# Mutations in an antibody Fv against a Rheinheimera N-acetyltransferase

Target N-acetyltransferase: MQVQHQIPQCCFIYQAEGAEARLEYRLFQAQGQPAVDLYHTFVPPEFRGQGIAALLTTAALEWARQQHLQIHASCSYVARQLEVSGKN

Starting Fv: VH: QVQLQETGGGLVQPGASMKLSCKASGFTDTDHWFYWVRQRPGQGLEWVAWIIFLIGLPDYNDKVKGRATITRDTSSNTAYLQMSSLTSEDTAVYYCARFNQDSAYWGQGTTVTVSS VL: DIVLTQTPLTLPVSPGQRATISCRASQSLTSGGKSYLQWYQQKPGQPPKLLVYWATKLASGVPARFSGSGSGTDFTLTIHPVEPEDFATYFCQQYYSVSATFGGGTKLEIK

The site spanned target helices and strands. Initially, the heavy chain covered a largely nonpolar surface including target I7, P8, L27 and W63, while the light chain shared I7 and P8 and reached the polar Q4, Q6, Q9 and E20. Numbering is sequential along each chain. All structures and binding changes were computed from predicted interfaces, not measured.

## Light-chain V98I

Light-chain V98I left computed binding about the same. Valine in CDR-L3 had contacted target I7 and P8, whereas the larger isoleucine met only I7. Light-chain Y96 also lost its hydrogen bond to target Q4. Valine was retained.

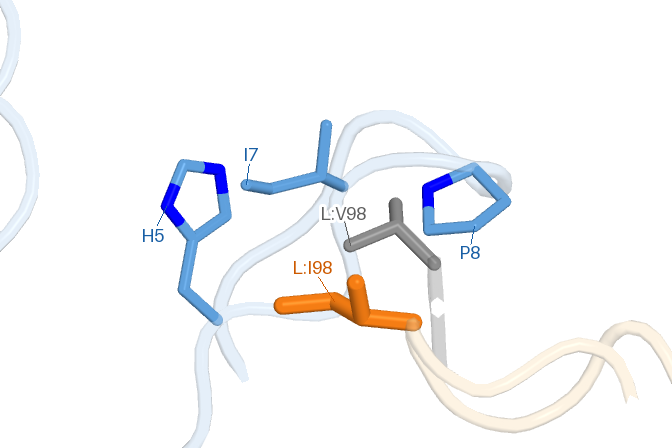
Light-chain V98I near target I7 and P8, with the old side chain gray, the new one orange and target residues blue. Only one of the repeated predictions is pictured each time, with dashes for its possible hydrogen bonds; the description keeps to bonds found in a majority of the models.

## Light-chain S31Y

Computed binding went down with light-chain S31Y. The CDR-L1 serine had hydrogen-bonded to target E20, and the variant could not be placed reliably. This position may need a small, neutral side chain.

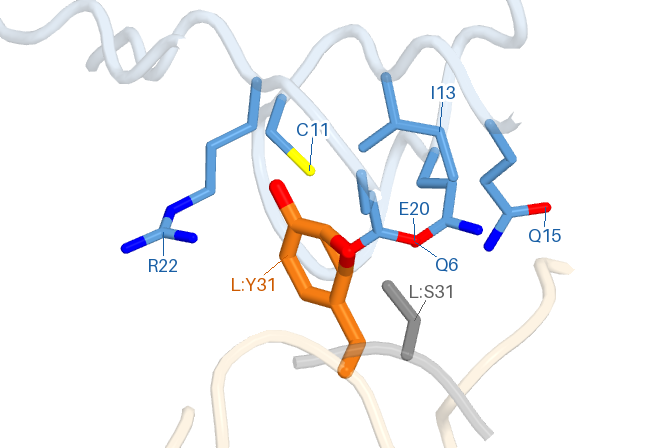
Light-chain S31Y with target Q6, I13, E20 and R22.

## Heavy-chain L57Y

Heavy-chain L57Y came out level in the prediction and was not kept. In CDR-H2, tyrosine preserved leucine's contact with target Q67 but exchanged W63 for I7. Light-chain S31 gained a hydrogen bond to target R22 while light-chain Y96 lost its bond to Q4, so the changes may have cancelled.

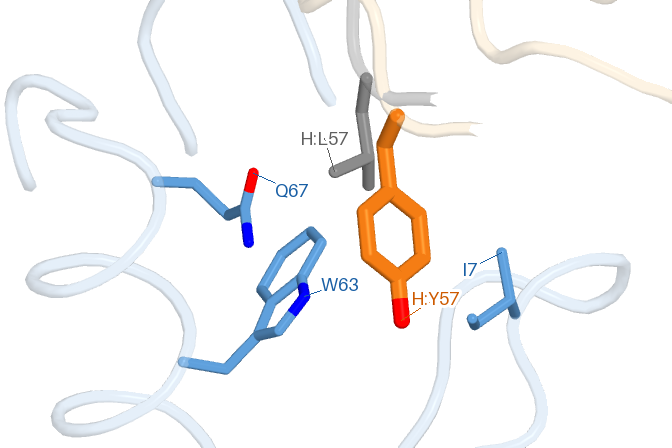
Heavy-chain L57Y beside target I7, W63 and Q67.

## Light-chain Y96E + S97D

The calculation disfavored light-chain Y96E + S97D. Y96 had hydrogen-bonded to target Q4 and rested against Q6, while S97 grazed P8. No dependable complex emerged. Losing the ring or adding adjacent negative charges could be responsible.

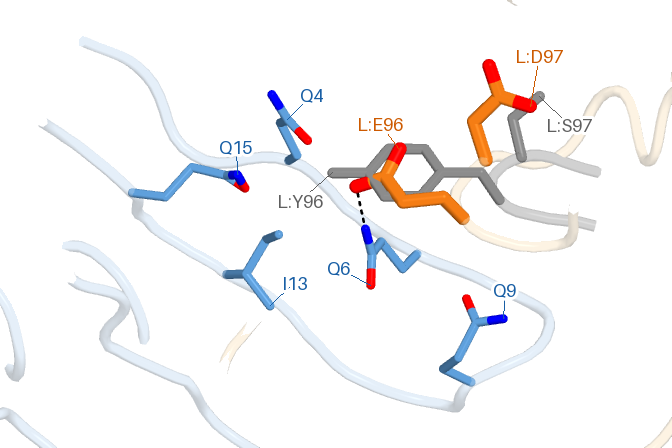
Light-chain Y96E + S97D near target Q4, Q6 and Q9.

## Heavy-chain L54T + light-chain G32Y

Heavy-chain L54T + light-chain G32Y gave a poorer predicted binder, with uncertain placement. L54 had lain against target L27, F28 and Q29, and G32 had only brushed E20. Threonine offers less nonpolar surface, and tyrosine may crowd a glycine site, but their effects were not separated.

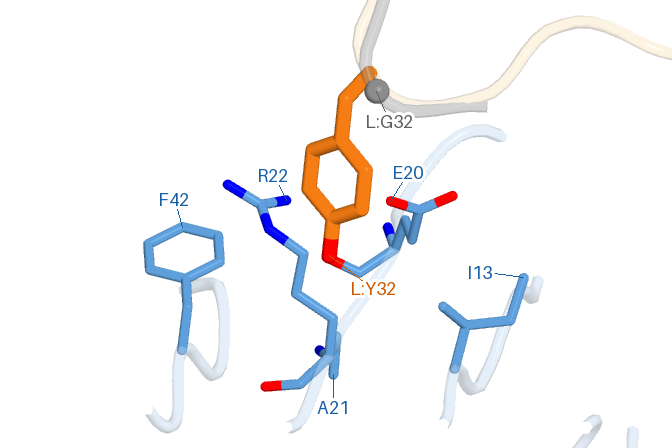
Light-chain G32Y, overlaid on the parent pose, near target E20 and R22.

## Heavy-chain I52L

Predicted binding held steady with heavy-chain I52L, which was not adopted. Isoleucine had skimmed target I7 and L27, and leucine settled against L27. That contact was perhaps offset as heavy-chain I55 left target L69 and light-chain Y96 lost its hydrogen bond to Q4.

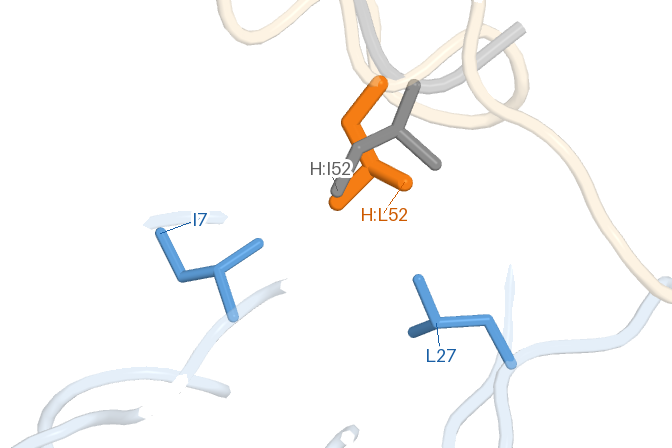
Heavy-chain I52L with target I7 and L27.

## Light-chain S31Y + Y96R

Light-chain S31Y + Y96R came out behind in the prediction. The mutations replaced hydrogen-bond partners of target E20 and Q4, and the new contacts were unresolved. Because S31Y was disfavored alone, this revealed little about arginine.

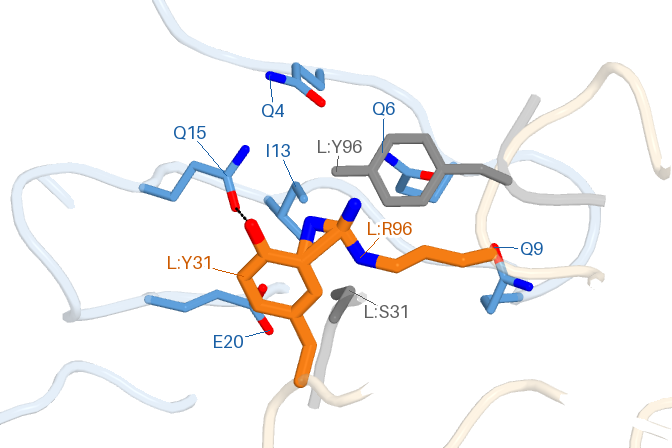
Light-chain S31Y + Y96R near target Q4, Q6 and E20.

## Heavy-chain D31W + light-chain S31D

Heavy-chain D31W + light-chain S31D was predicted to diminish binding, and its geometry was uncertain. Heavy-chain D31 had only grazed target L27. The light-chain mutation put a carboxylate where serine had bonded to target E20, suggesting repulsion, although tryptophan's bulk may also have mattered.

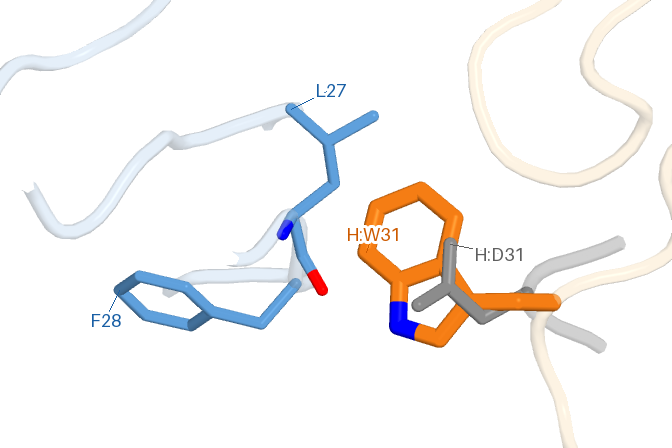
Heavy-chain D31W, overlaid on the parent pose, beside target L27 and F28.

## Heavy-chain I55P + L57Q + light-chain Y95D

With heavy-chain I55P + L57Q + light-chain Y95D, computed binding fell. I55 had contacted target L27, P34 and L69, L57 had met W63 and Q67, and Y95 had formed a backbone hydrogen bond to Q9. No trustworthy arrangement was found. Proline may have distorted CDR-H2, or aspartate may have been a poor substitute for the aromatic ring.

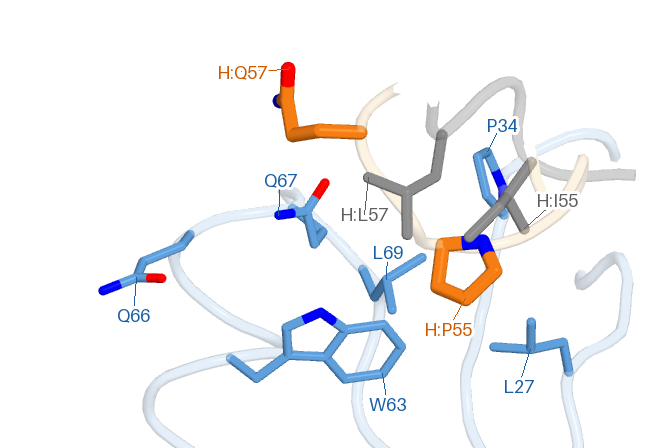
Heavy-chain I55P + L57Q, overlaid on the parent pose, near target L27, W63 and Q67.

## Heavy-chain L54F + light-chain G32S

Heavy-chain L54F + light-chain G32S was disfavored by the calculation. Both mutations added bulk, beside target L27 to Q29 and E20 respectively. Leucine's shape or glycine's backbone freedom may matter, but the modelled complex was too uncertain to explain the loss.

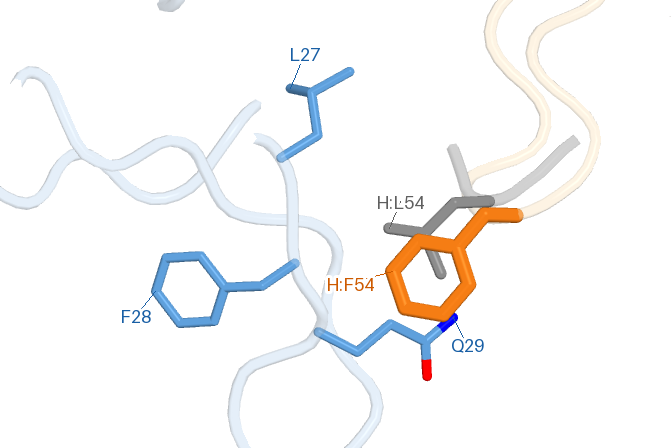
Heavy-chain L54F with target L27, F28 and Q29.

## Heavy-chain L57Q

Alone, heavy-chain L57Q was predicted to boost binding, and it entered the parent sequence. Glutamine kept the contact with target Q67 and replaced leucine's nonpolar contact with W63 by a hydrogen bond. An amide can accept a bond from tryptophan's ring NH, which plausibly explains why it outperformed both leucine and tyrosine. The gain came although light-chain Y96 lost its bond to target Q4, and it suggests that the other mutations drove the earlier triple variant's decline.

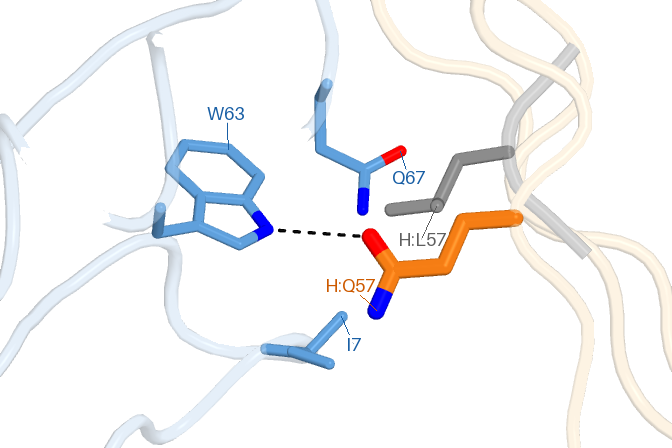
Heavy-chain L57Q beside target W63 and Q67.

## Light-chain T30L + Y36L + V98A

Light-chain T30L + Y36L + V98A came out far ahead in the prediction and became the parent sequence. T30 had lacked a stable contact, whereas L30 made a backbone hydrogen bond to target Q15. The smaller L36 still met target Q9, and A98 still met I7 and P8. Light-chain S31 and Y96 gained hydrogen bonds to target Q6 and Q4 respectively, and heavy-chain I55 gained contact with L27. Trimming side chains may have let the loops seat more closely, though no single mutation could be credited.

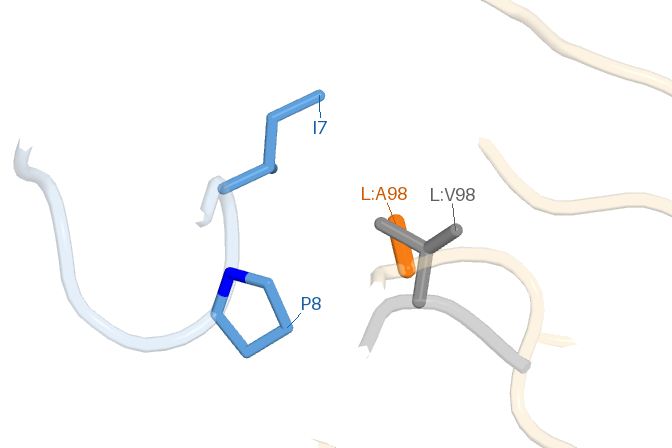
Light-chain V98A with target I7 and P8.

## Heavy-chain D31N + Q101E

Heavy-chain D31N + Q101E made little difference to computed binding and was set aside. N31 brushed target C10 where aspartate had no lasting contact, while E101 in CDR-H3 gave up glutamine's marginal contacts with P8 and Q9. Both positions appeared peripheral.

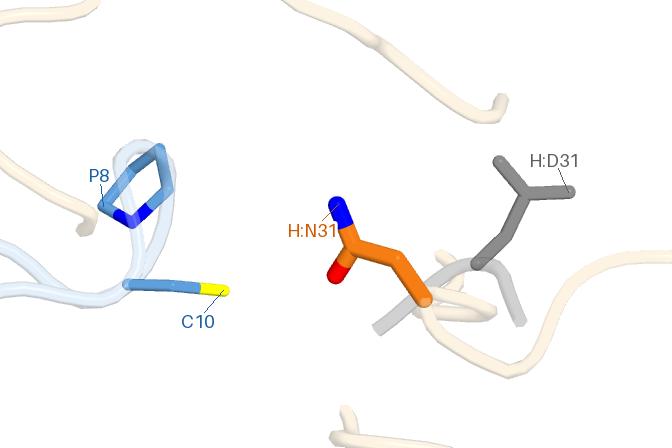
Heavy-chain D31N near target P8 and C10.

## Heavy-chain D31N + W33L

Computed binding went up with heavy-chain D31N + W33L, and both CDR-H1 mutations joined the parent sequence. Leucine preserved tryptophan's contacts with target I7 and P8, while position 31 stayed unengaged. Light-chain Y95 and Y96 gained contacts with target P8 and Q6 respectively, although light-chain S31 lost its bond to E20. The preceding neutral variant also carried D31N, so leucine making room for CDR-L3 seems the likelier cause, but it was not tested alone.

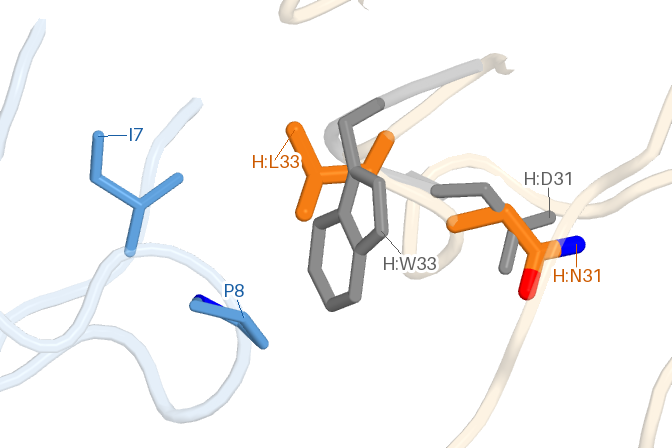
Heavy-chain D31N + W33L with target I7 and P8.

## Heavy-chain F34L + light-chain S99A

The prediction was essentially unchanged by heavy-chain F34L + light-chain S99A, and the parent sequence stood. Neither position engaged the target consistently, before or after. Heavy-chain H32 lost contact with target C10 and L27 at no evident cost.

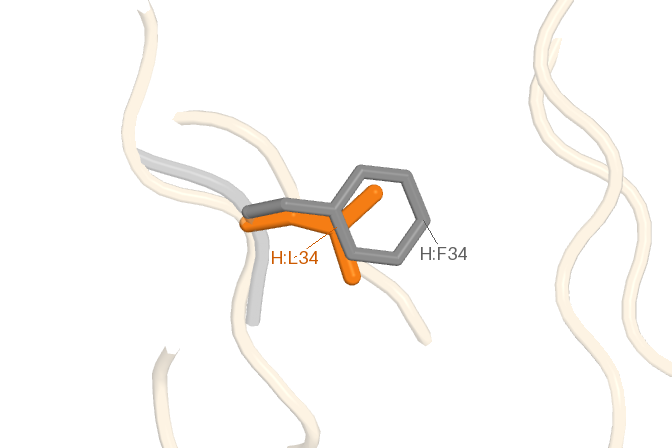
Heavy-chain F34L, with no target residue close enough to draw.

## Heavy-chain L33V + light-chain Y95K + Y96R

Heavy-chain L33V + light-chain Y95K + Y96R was a poorer predicted binder. Valine lost target P8 and scarcely reached I7. K95 kept the backbone bond to target Q9 but lost P8, and R96 kept bonds to Q4 and Q15 but lost Q6. Heavy-chain H32 also left target C10 and L27. New hydrogen bonds from heavy-chain N31 to the target L27 backbone and from light-chain S31 to E20 did not compensate, suggesting that the lost packing mattered more.

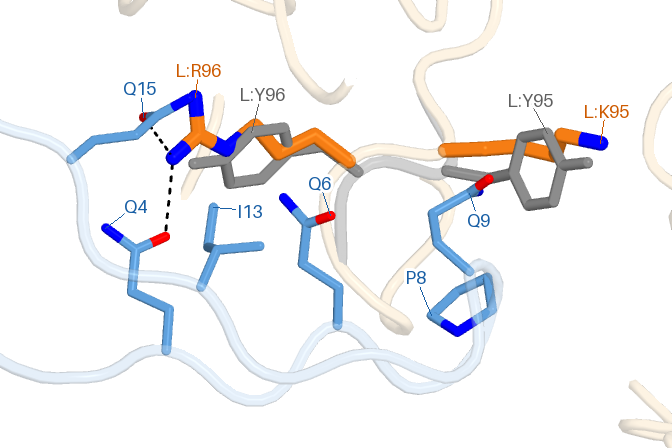
Light-chain Y95K + Y96R near target Q4, Q6, P8, Q9 and Q15.

## The resulting design and the target's preferences

The best design combined heavy-chain D31N + W33L + L57Q with light-chain T30L + Y36L + V98A. It was a far better predicted binder than the starting Fv, with a confidently modelled interface.

Final Fv: VH: QVQLQETGGGLVQPGASMKLSCKASGFTDTNHLFYWVRQRPGQGLEWVAWIIFLIGQPDYNDKVKGRATITRDTSSNTAYLQMSSLTSEDTAVYYCARFNQDSAYWGQGTTVTVSS VL: DIVLTQTPLTLPVSPGQRATISCRASQSLLSGGKSLLQWYQQKPGQPPKLLVYWATKLASGVPARFSGSGSGTDFTLTIHPVEPEDFATYFCQQYYSASATFGGGTKLEIK

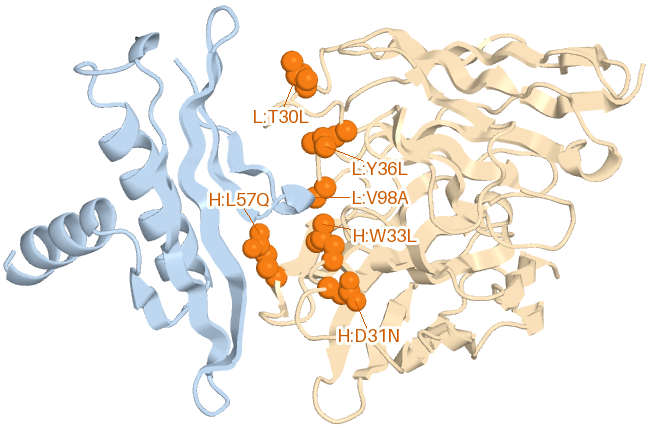
The final complex, with the target pale blue, the binder pale orange and mutated side chains as orange spheres.

The predictions favored a fitted nonpolar surface around target I7 and P8, formed by heavy-chain L33, W50 and I52 and light-chain Y95 and A98. Within combinations, they preferred leucine to an aromatic at heavy-chain 33 and light-chain 36, and alanine at light-chain 98. They also favored aliphatic heavy-chain L54 and I55 around target L27, and an amide at heavy-chain 57 for W63. On the polar strands, the preferred arrangement used backbone hydrogen bonds at light-chain 30 and 32, a small neutral serine at 31, and a tyrosine at 96 that both packed and hydrogen-bonded.

The calculations argued against bulk or negative charge at light-chain 31, replacing light-chain G32 or heavy-chain L54, proline at heavy-chain 55, valine at heavy-chain 33, and charges at light-chain 95 to 97. Apart from light-chain S31Y, these cautions rest on combined mutations.